# Designing a minibinder for an acidic patch on a lipoyl-binding domain

How does a small helical protein grip a surface where carboxylates and exposed backbone surround only a little hydrocarbon? Water already serves those polar groups well, so a binder must compensate for the water it displaces. The target here is a lipoyl-binding domain-containing protein from Alphaproteobacteria.

Target sequence: MATRIVVPQLGNEITEAEVTEFHVAVGDTVVEGDAVATITTTKMAVEIETPENGEIASVDVEEGSIVKIGTTLCTLS

Starting binder: SDEEEARALLRMLVAMRRELRRLGASEEELAALRTALRRIARAGGPLSDDEIRAFFDGVAAYEEIRARRQ

Predicted starting complex, target first:
Amino acid sequence: MATRIVVPQLGNEITEAEVTEFHVAVGDTVVEGDAVATITTTKMAVEIETPENGEIASVDVEEGSIVKIGTTLCTLS
Amino acid sequence: SDEEEARALLRMLVAMRRELRRLGASEEELAALRTALRRIARAGGPLSDDEIRAFFDGVAAYEEIRARRQ
């Protein structure tokens, strides 16, 4: 069963963020706690971490995209 | 423990991969790091001689690529 790494809740009234940069590519081995992406709002940048070990199966949005809370950024296998 | 040591090595390799990508390294240039990461992650604990060699091959590649791109 694949694990989805999603845009988390970012605080009150923040509903979307820009995907500034991915730090991983399809096929990468990742370790729990590794940064997979940086997302940015008008007030803050947040590094998104993988919650578990695995391999990046897909990168599901593009750098520069504006995405909503809950959008899948990438998927582990 | 051997598991903690393996995890520490994995975190080093991950940091090296991230840095080299920031410097513009190609996926081909990252092959040694990719091999080391996969082998050590699959081991999950005590490392064989081959896995230790893969680690040091990854470190050597990292140092060479970083020096070339600075």
């Amino acid at each position: 069963m694949a694990t989805r790494i999603v845009v988390p809740q970012l605080g009150n009234e923040i509903t979307e963020a820009e995907v500034t940069e991915f730090h991983v590519a399809v096929g990468d081995t990742v370790v729990e706690g590794d940064a997979v992406a940086t997302i940015t709002t008008t007030k803050m940048a947040v590094e998104i971490e993988t919650p578990e070990n695995g391999e990046i199966a897909s990168v599901d949005v593009e750098e520069g995209s504006i995405v909503k809370i809950g959008t899948t950024l990438c998927t582990l296998s | 423990s051997d598991e903690e040591e393996a995890r520490a090595l994995l975190r080093m390799l991950v940091a090296m991969r991230r840095e080299l990508r920031r410097l513009g390294a190609s996926e081909e240039e990252l092959a040694a790091l990719r091999t080391a990461l996969r082998r050590i992650a699959r081991a999950g604990g005590p490392l064989s001689d081959d896995e230790i060699r893969a680690f040091f091959d990854g470190v050597a590649a990292y140092e060479e690529i970083r020096a070339r791109r600075q």

The binder's first helix initially supplies the contacts, with Leu10 against target Val31, Val14 against target Asp34, and Arg11, Arg17, Arg18 and Arg21 reaching polar groups. Each mutant is built on, and compared with, the best design so far, called the template. All structures and binding effects described here come from computer prediction, not from experiment.

## R11H and R17I

What happens when histidine and isoleucine replace two first-helix arginines?

Result: The mutant comes out far behind in the prediction, with no reliable placement on the target. In the template, Arg11 hydrogen-bonds to the backbone of target Glu32, while Arg17 engages target Asp28 and Thr29. Either loss could matter.

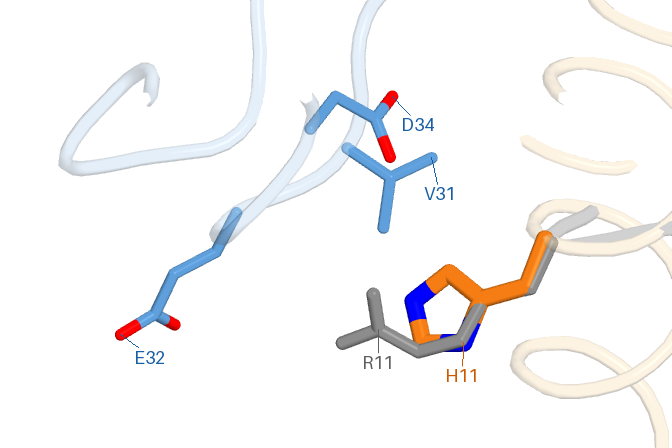
R11H overlaid on the earlier pose, with the old side chain gray, the new one orange, and target Val31, Glu32 and Asp34 blue. Only one of the repeated predictions is pictured each time, with dashes for its possible hydrogen bonds; the text follows the consensus of the predictions, so the two can differ.

## R11K and A41V

What about lysine at position 11, with valine at 41 in the second helix?

Result: This mutant is expected to be a stronger binder and becomes the template. Lys11 keeps the backbone bond to target Glu32, adding packing against target Val31 and a salt bridge to target Asp34. Val41 rests on target Thr29, which alanine only grazes. Binder Arg7 also gains a bond to the Glu32 backbone, though Arg18 loses its hydrogen bond to target His23. Both mutations may contribute.

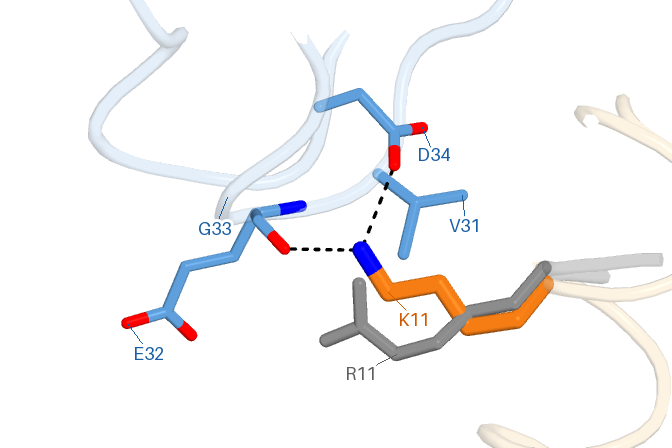
R11K beside target Val31, Glu32, Gly33 and Asp34.

## R7Y and V41Q

How do tyrosine at position 7 and glutamine at 41 fare?

Result: The prediction puts them far behind, and the binding pose is uncertain. They replace the arginine bonded to target Glu32 and the valine seated on target Thr29, and either change may be responsible.

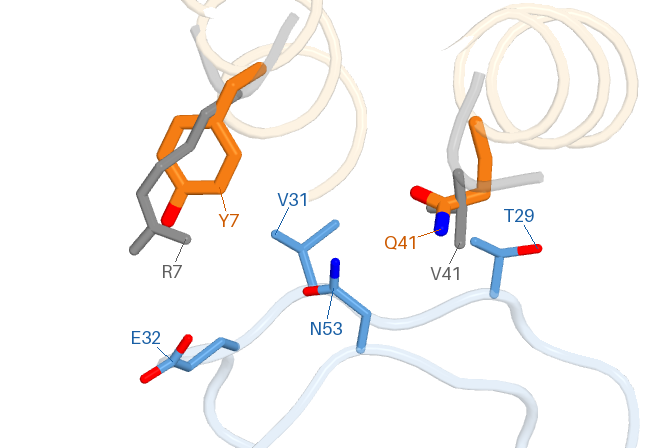
R7Y and V41Q with target Thr29, Val31, Glu32 and Asn53.

## K11R and A32I

What if arginine returns to position 11 while binder Ala32 becomes isoleucine?

Result: A weaker binder is expected. Arg11 merely brushes target Glu32, lacking lysine's packing, hydrogen bond and salt bridge, and binder Arg7 loses its backbone bond. Binder position 32 makes no lasting contact either way, so suspicion falls on K11R, although it is not isolated.

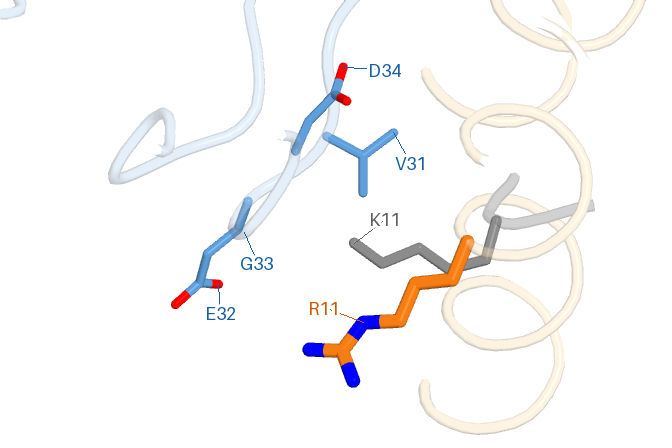
K11R near target Val31, Glu32, Gly33 and Asp34.

## V14L and L37I

Does it matter which hydrophobic side chains fill positions 14 and 37?

Result: This pair lands far behind in the prediction. Leu14 still meets target Val31 and Asp34, and Ile37 still meets target Thr29. However, Arg7 and Lys11 lose their bonds to target Glu32, and Lys11 leaves target Val31, while binder Arg34 gains links to target Val26 and Asp28. The altered shapes may shift how the helices sit.

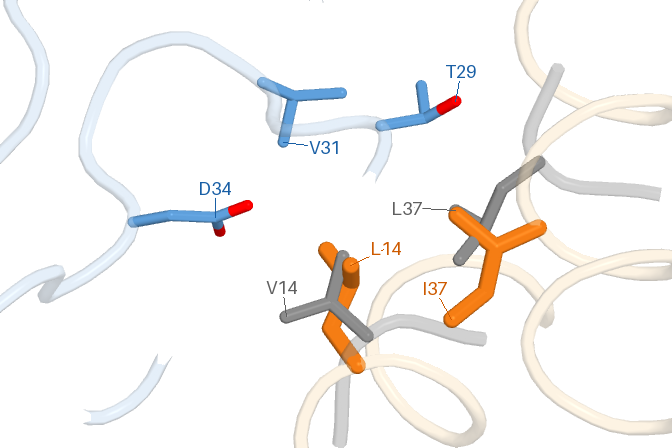
V14L and L37I with target Thr29, Val31 and Asp34.

## R21I

What does isoleucine do in place of binder Arg21?

Result: The mutant is expected to be a much weaker binder, and no dependable pose emerges. Arg21 forms a salt bridge with target Asp28, and a short, branched hydrocarbon presumably leaves that carboxylate poorly partnered.

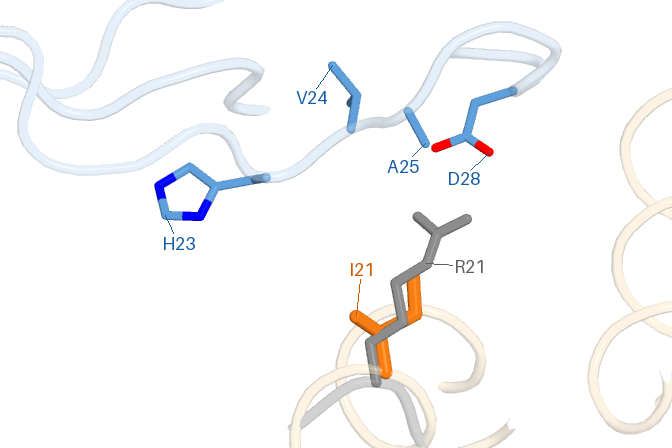
R21I overlaid on the earlier pose, near target His23, Val24, Ala25 and Asp28.

## K11R and R17I

How does arginine at position 11 combine with isoleucine at 17?

Result: Together they come out far behind in the prediction, without a trustworthy pose. They remove both the lysine that bridges to target Asp34 and the arginine that bridges to target Asp28, possibly loosening both parts of the site.

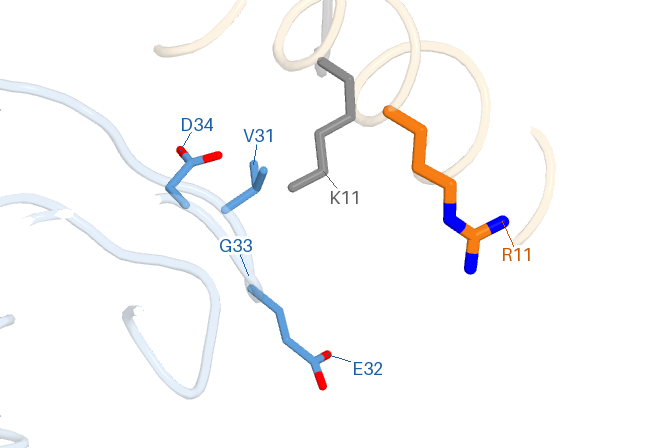
K11R alongside target Val31, Glu32, Gly33 and Asp34.

## R21Y

What does tyrosine bring to position 21?

Result: It comes out ahead in the prediction and joins the template. Tyr21 trades the salt bridge to target Asp28 for a hydrogen bond and lies against target His23, Val24, Ala25 and Asp28. Binder Arg34 gains a salt bridge to that same aspartate, although binder Lys11 loses its contacts. Tyrosine probably suits this loop because, unlike isoleucine, it combines broad packing with a polar tip.

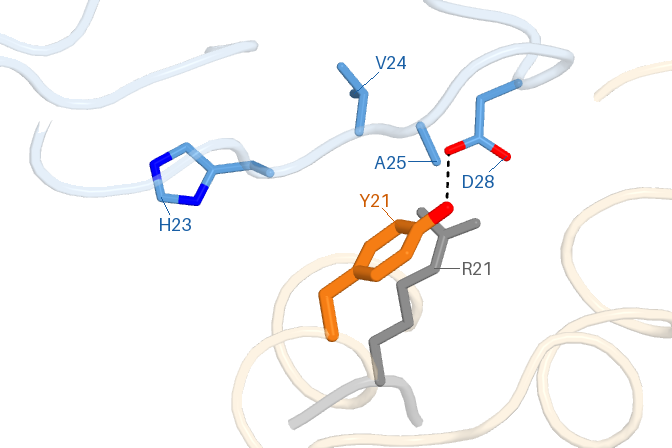
R21Y beside target His23, Val24, Ala25 and Asp28.

## R17I

What is the effect of isoleucine at position 17 by itself?

Result: Much weaker binding is expected, and the binder cannot be placed with confidence. Arg17 lies against target Asp28, pairs with its charge and hydrogen-bonds to the backbone of target Thr29. Isoleucine can supply neither polar interaction, which may also explain both earlier mutants containing R17I.

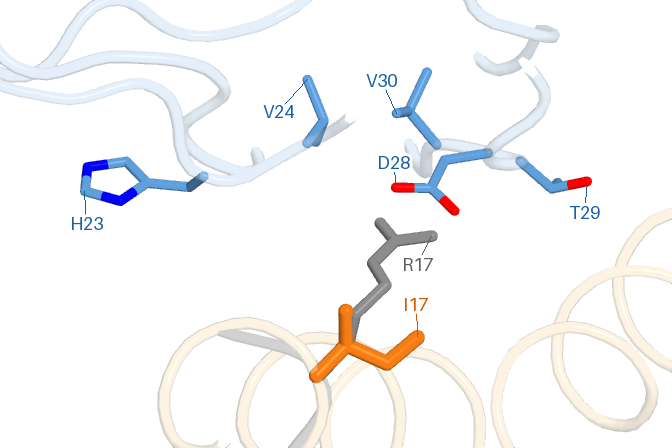
R17I overlaid on the earlier pose, with target His23, Val24, Asp28, Thr29 and Val30.

## K11R and L37R

How does this acidic site respond to arginines at binder positions 11 and 37?

Result: The mutant falls far behind in the prediction and has no settled pose. In this template Lys11 lacks a steady contact and Leu37 only skims target Thr29 and Val31, so lost contacts explain little. A long, charged side chain may fit poorly at 37.

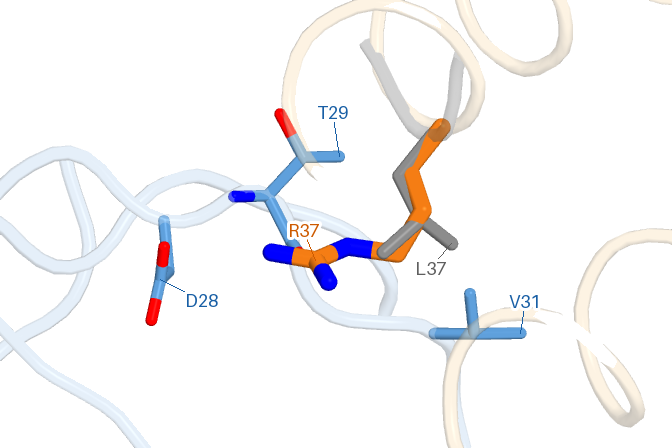
L37R overlaid on the earlier pose, near target Asp28, Thr29 and Val31.

## A67R

Does arginine at position 67, in the third helix, change anything?

Result: The prediction is roughly level, so the template stays. Neither alanine nor arginine makes steady contact with the target from here.

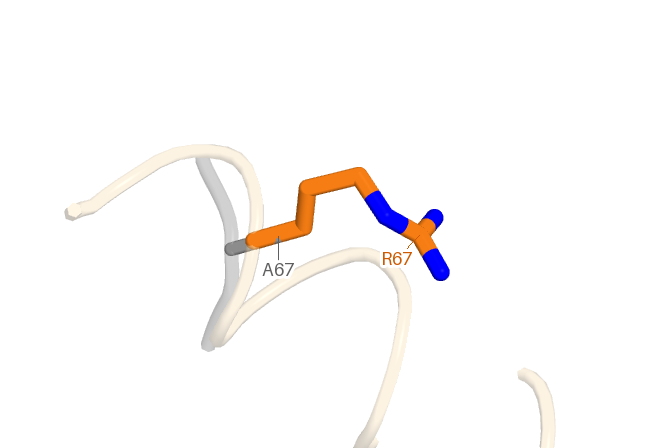
A67R, with no target residue close enough to draw.

## K11A and R42V

What follows when alanine and valine replace binder Lys11 and Arg42?

Result: This is expected to be a far weaker binder, with no convincing pose. The contacts offer little explanation, since Lys11 is disengaged and Arg42 only just reaches target Glu55. Removing two positive charges may reduce attraction to the acidic surface.

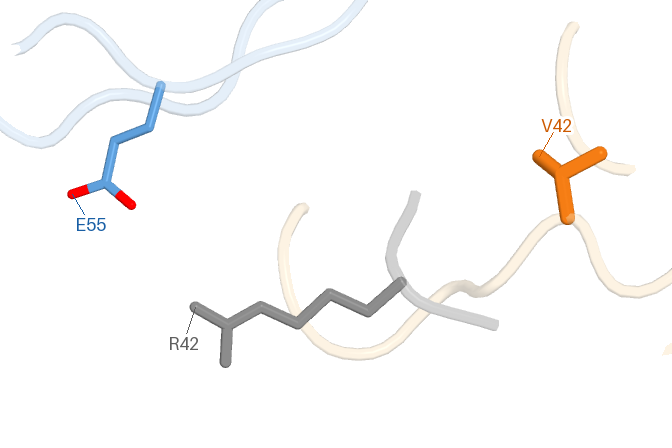
R42V overlaid on the earlier pose, beside target Glu55.

## I65V and A67R

What if A67R is paired with valine at position 65?

Result: The pair comes out ahead in the prediction, and both mutations are carried forward. Because A67R alone makes little difference, I65V appears responsible, by itself or in combination. Neither third-helix position holds a target contact before or after, so the interface does not explain the gain.

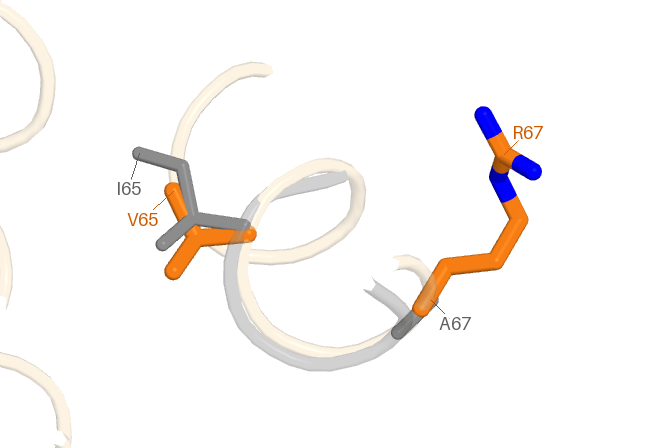
I65V and A67R, with no target residue near enough to show.

## L10A and R34K

How does the binder fare with alanine at position 10 and lysine at 34?

Result: Stronger binding is expected, making this the template. Ala10 retains little of leucine's contact with target Val31. Lys34 keeps the salt bridge to target Asp28 but lacks arginine's bond to the backbone of target Val26. Meanwhile Lys11 regains target Val31, Glu32 and Asp34, and Tyr21 slips off target Val24 and Ala25. A smaller neighbour may give Lys11 room, but neither mutation is tested alone.

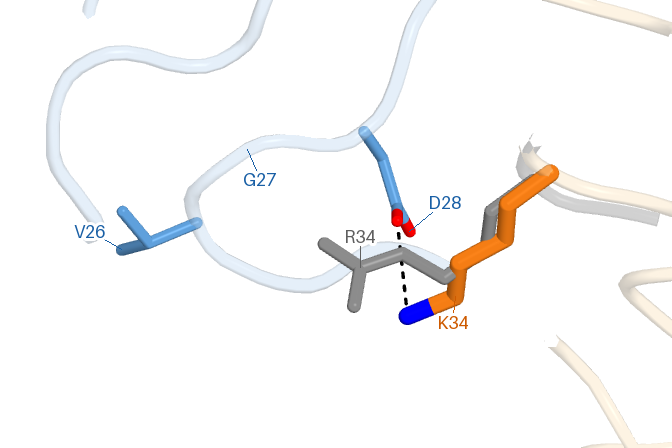
R34K beside target Val26, Gly27 and Asp28.

## Y21V and V41I

What about a smaller side chain at position 21 and a larger one at 41?

Result: The prediction leaves this mutant far behind, its placement unresolved. Valine cannot reproduce Tyr21's hydrogen bond to target Asp28, echoing R21I. Isoleucine might also crowd target Thr29 and Asn53, where Val41 now sits.

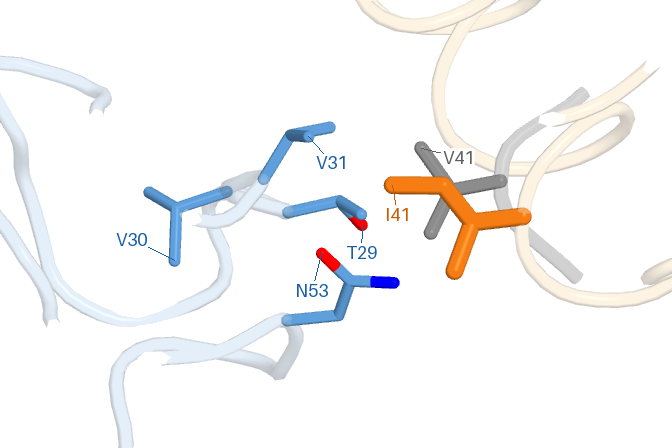
V41I with target Thr29, Val30, Val31 and Asn53.

## Y21K

How does lysine compare with tyrosine at position 21?

Result: It is expected to give a much weaker binder. Lys21 forms a salt bridge with target Asp28, but the ring's packing against target His23 and Asp28 disappears, and binder Arg17 loses its own bridge. The two cations may compete for one carboxylate.

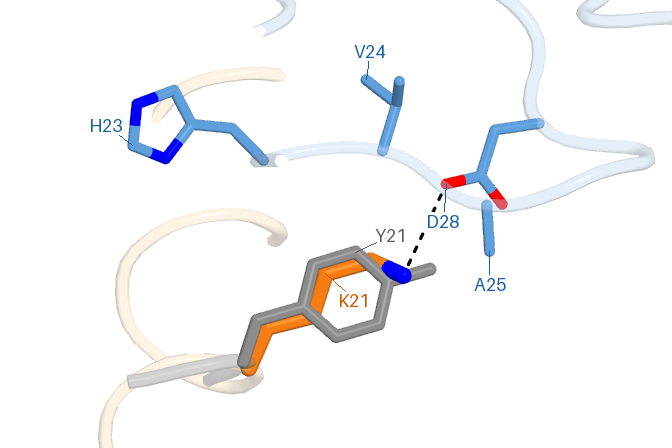
Y21K near target His23, Val24, Ala25 and Asp28.

## The resulting design

The best design overall carries L10A, R11K, R21Y, R34K, A41V, I65V and A67R. It comes out far ahead of the start in the prediction, with a confidently modelled interface.

Final binder: SDEEEARALAKMLVAMRRELYRLGASEEELAALKTALRRIVRAGGPLSDDEIRAFFDGVAAYEEVRRRRQ

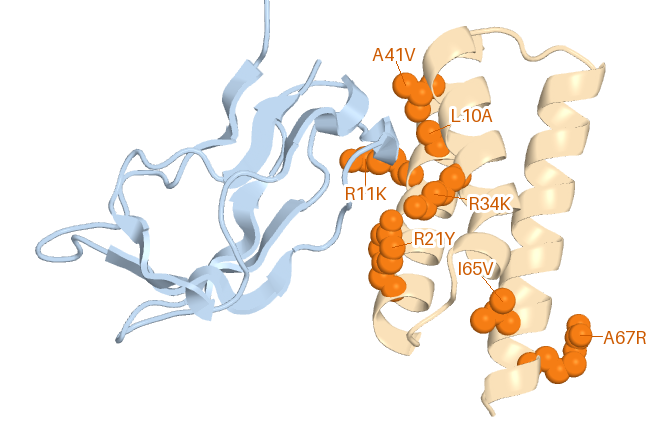
The whole final complex, with the target pale blue, the binder pale orange, and side chains that differ from the start as orange spheres.

## What does this target want from a binder?

The predictions favor precisely placed positive charges around compact hydrophobic contacts. Single mutations give the clearest support to Arg17, which engages target Asp28 and the Thr29 backbone, and to Tyr21, which covers target His23 while hydrogen-bonding to Asp28.

Elsewhere on the first helix, the favored design has Arg7 and Lys11 bonding to the backbone of target Glu32, Lys11 and Val14 meeting target Val31 and Asp34, and Arg18 holding target His23 and Glu47. On the second helix, Leu37 and Val41 cover target Thr29, while Lys34 and Arg42 pair with target Asp28 and Glu55, respectively. These preferences are less certain, since they rest on paired mutations and Arg18 is never varied.

The predictions argue against isoleucine at binder position 17 and against isoleucine or lysine at 21. More tentatively, they discourage arginine at 11, larger side chains at 14 and 41, replacing Leu37, and stripping positive charge from 7, 11 and 42.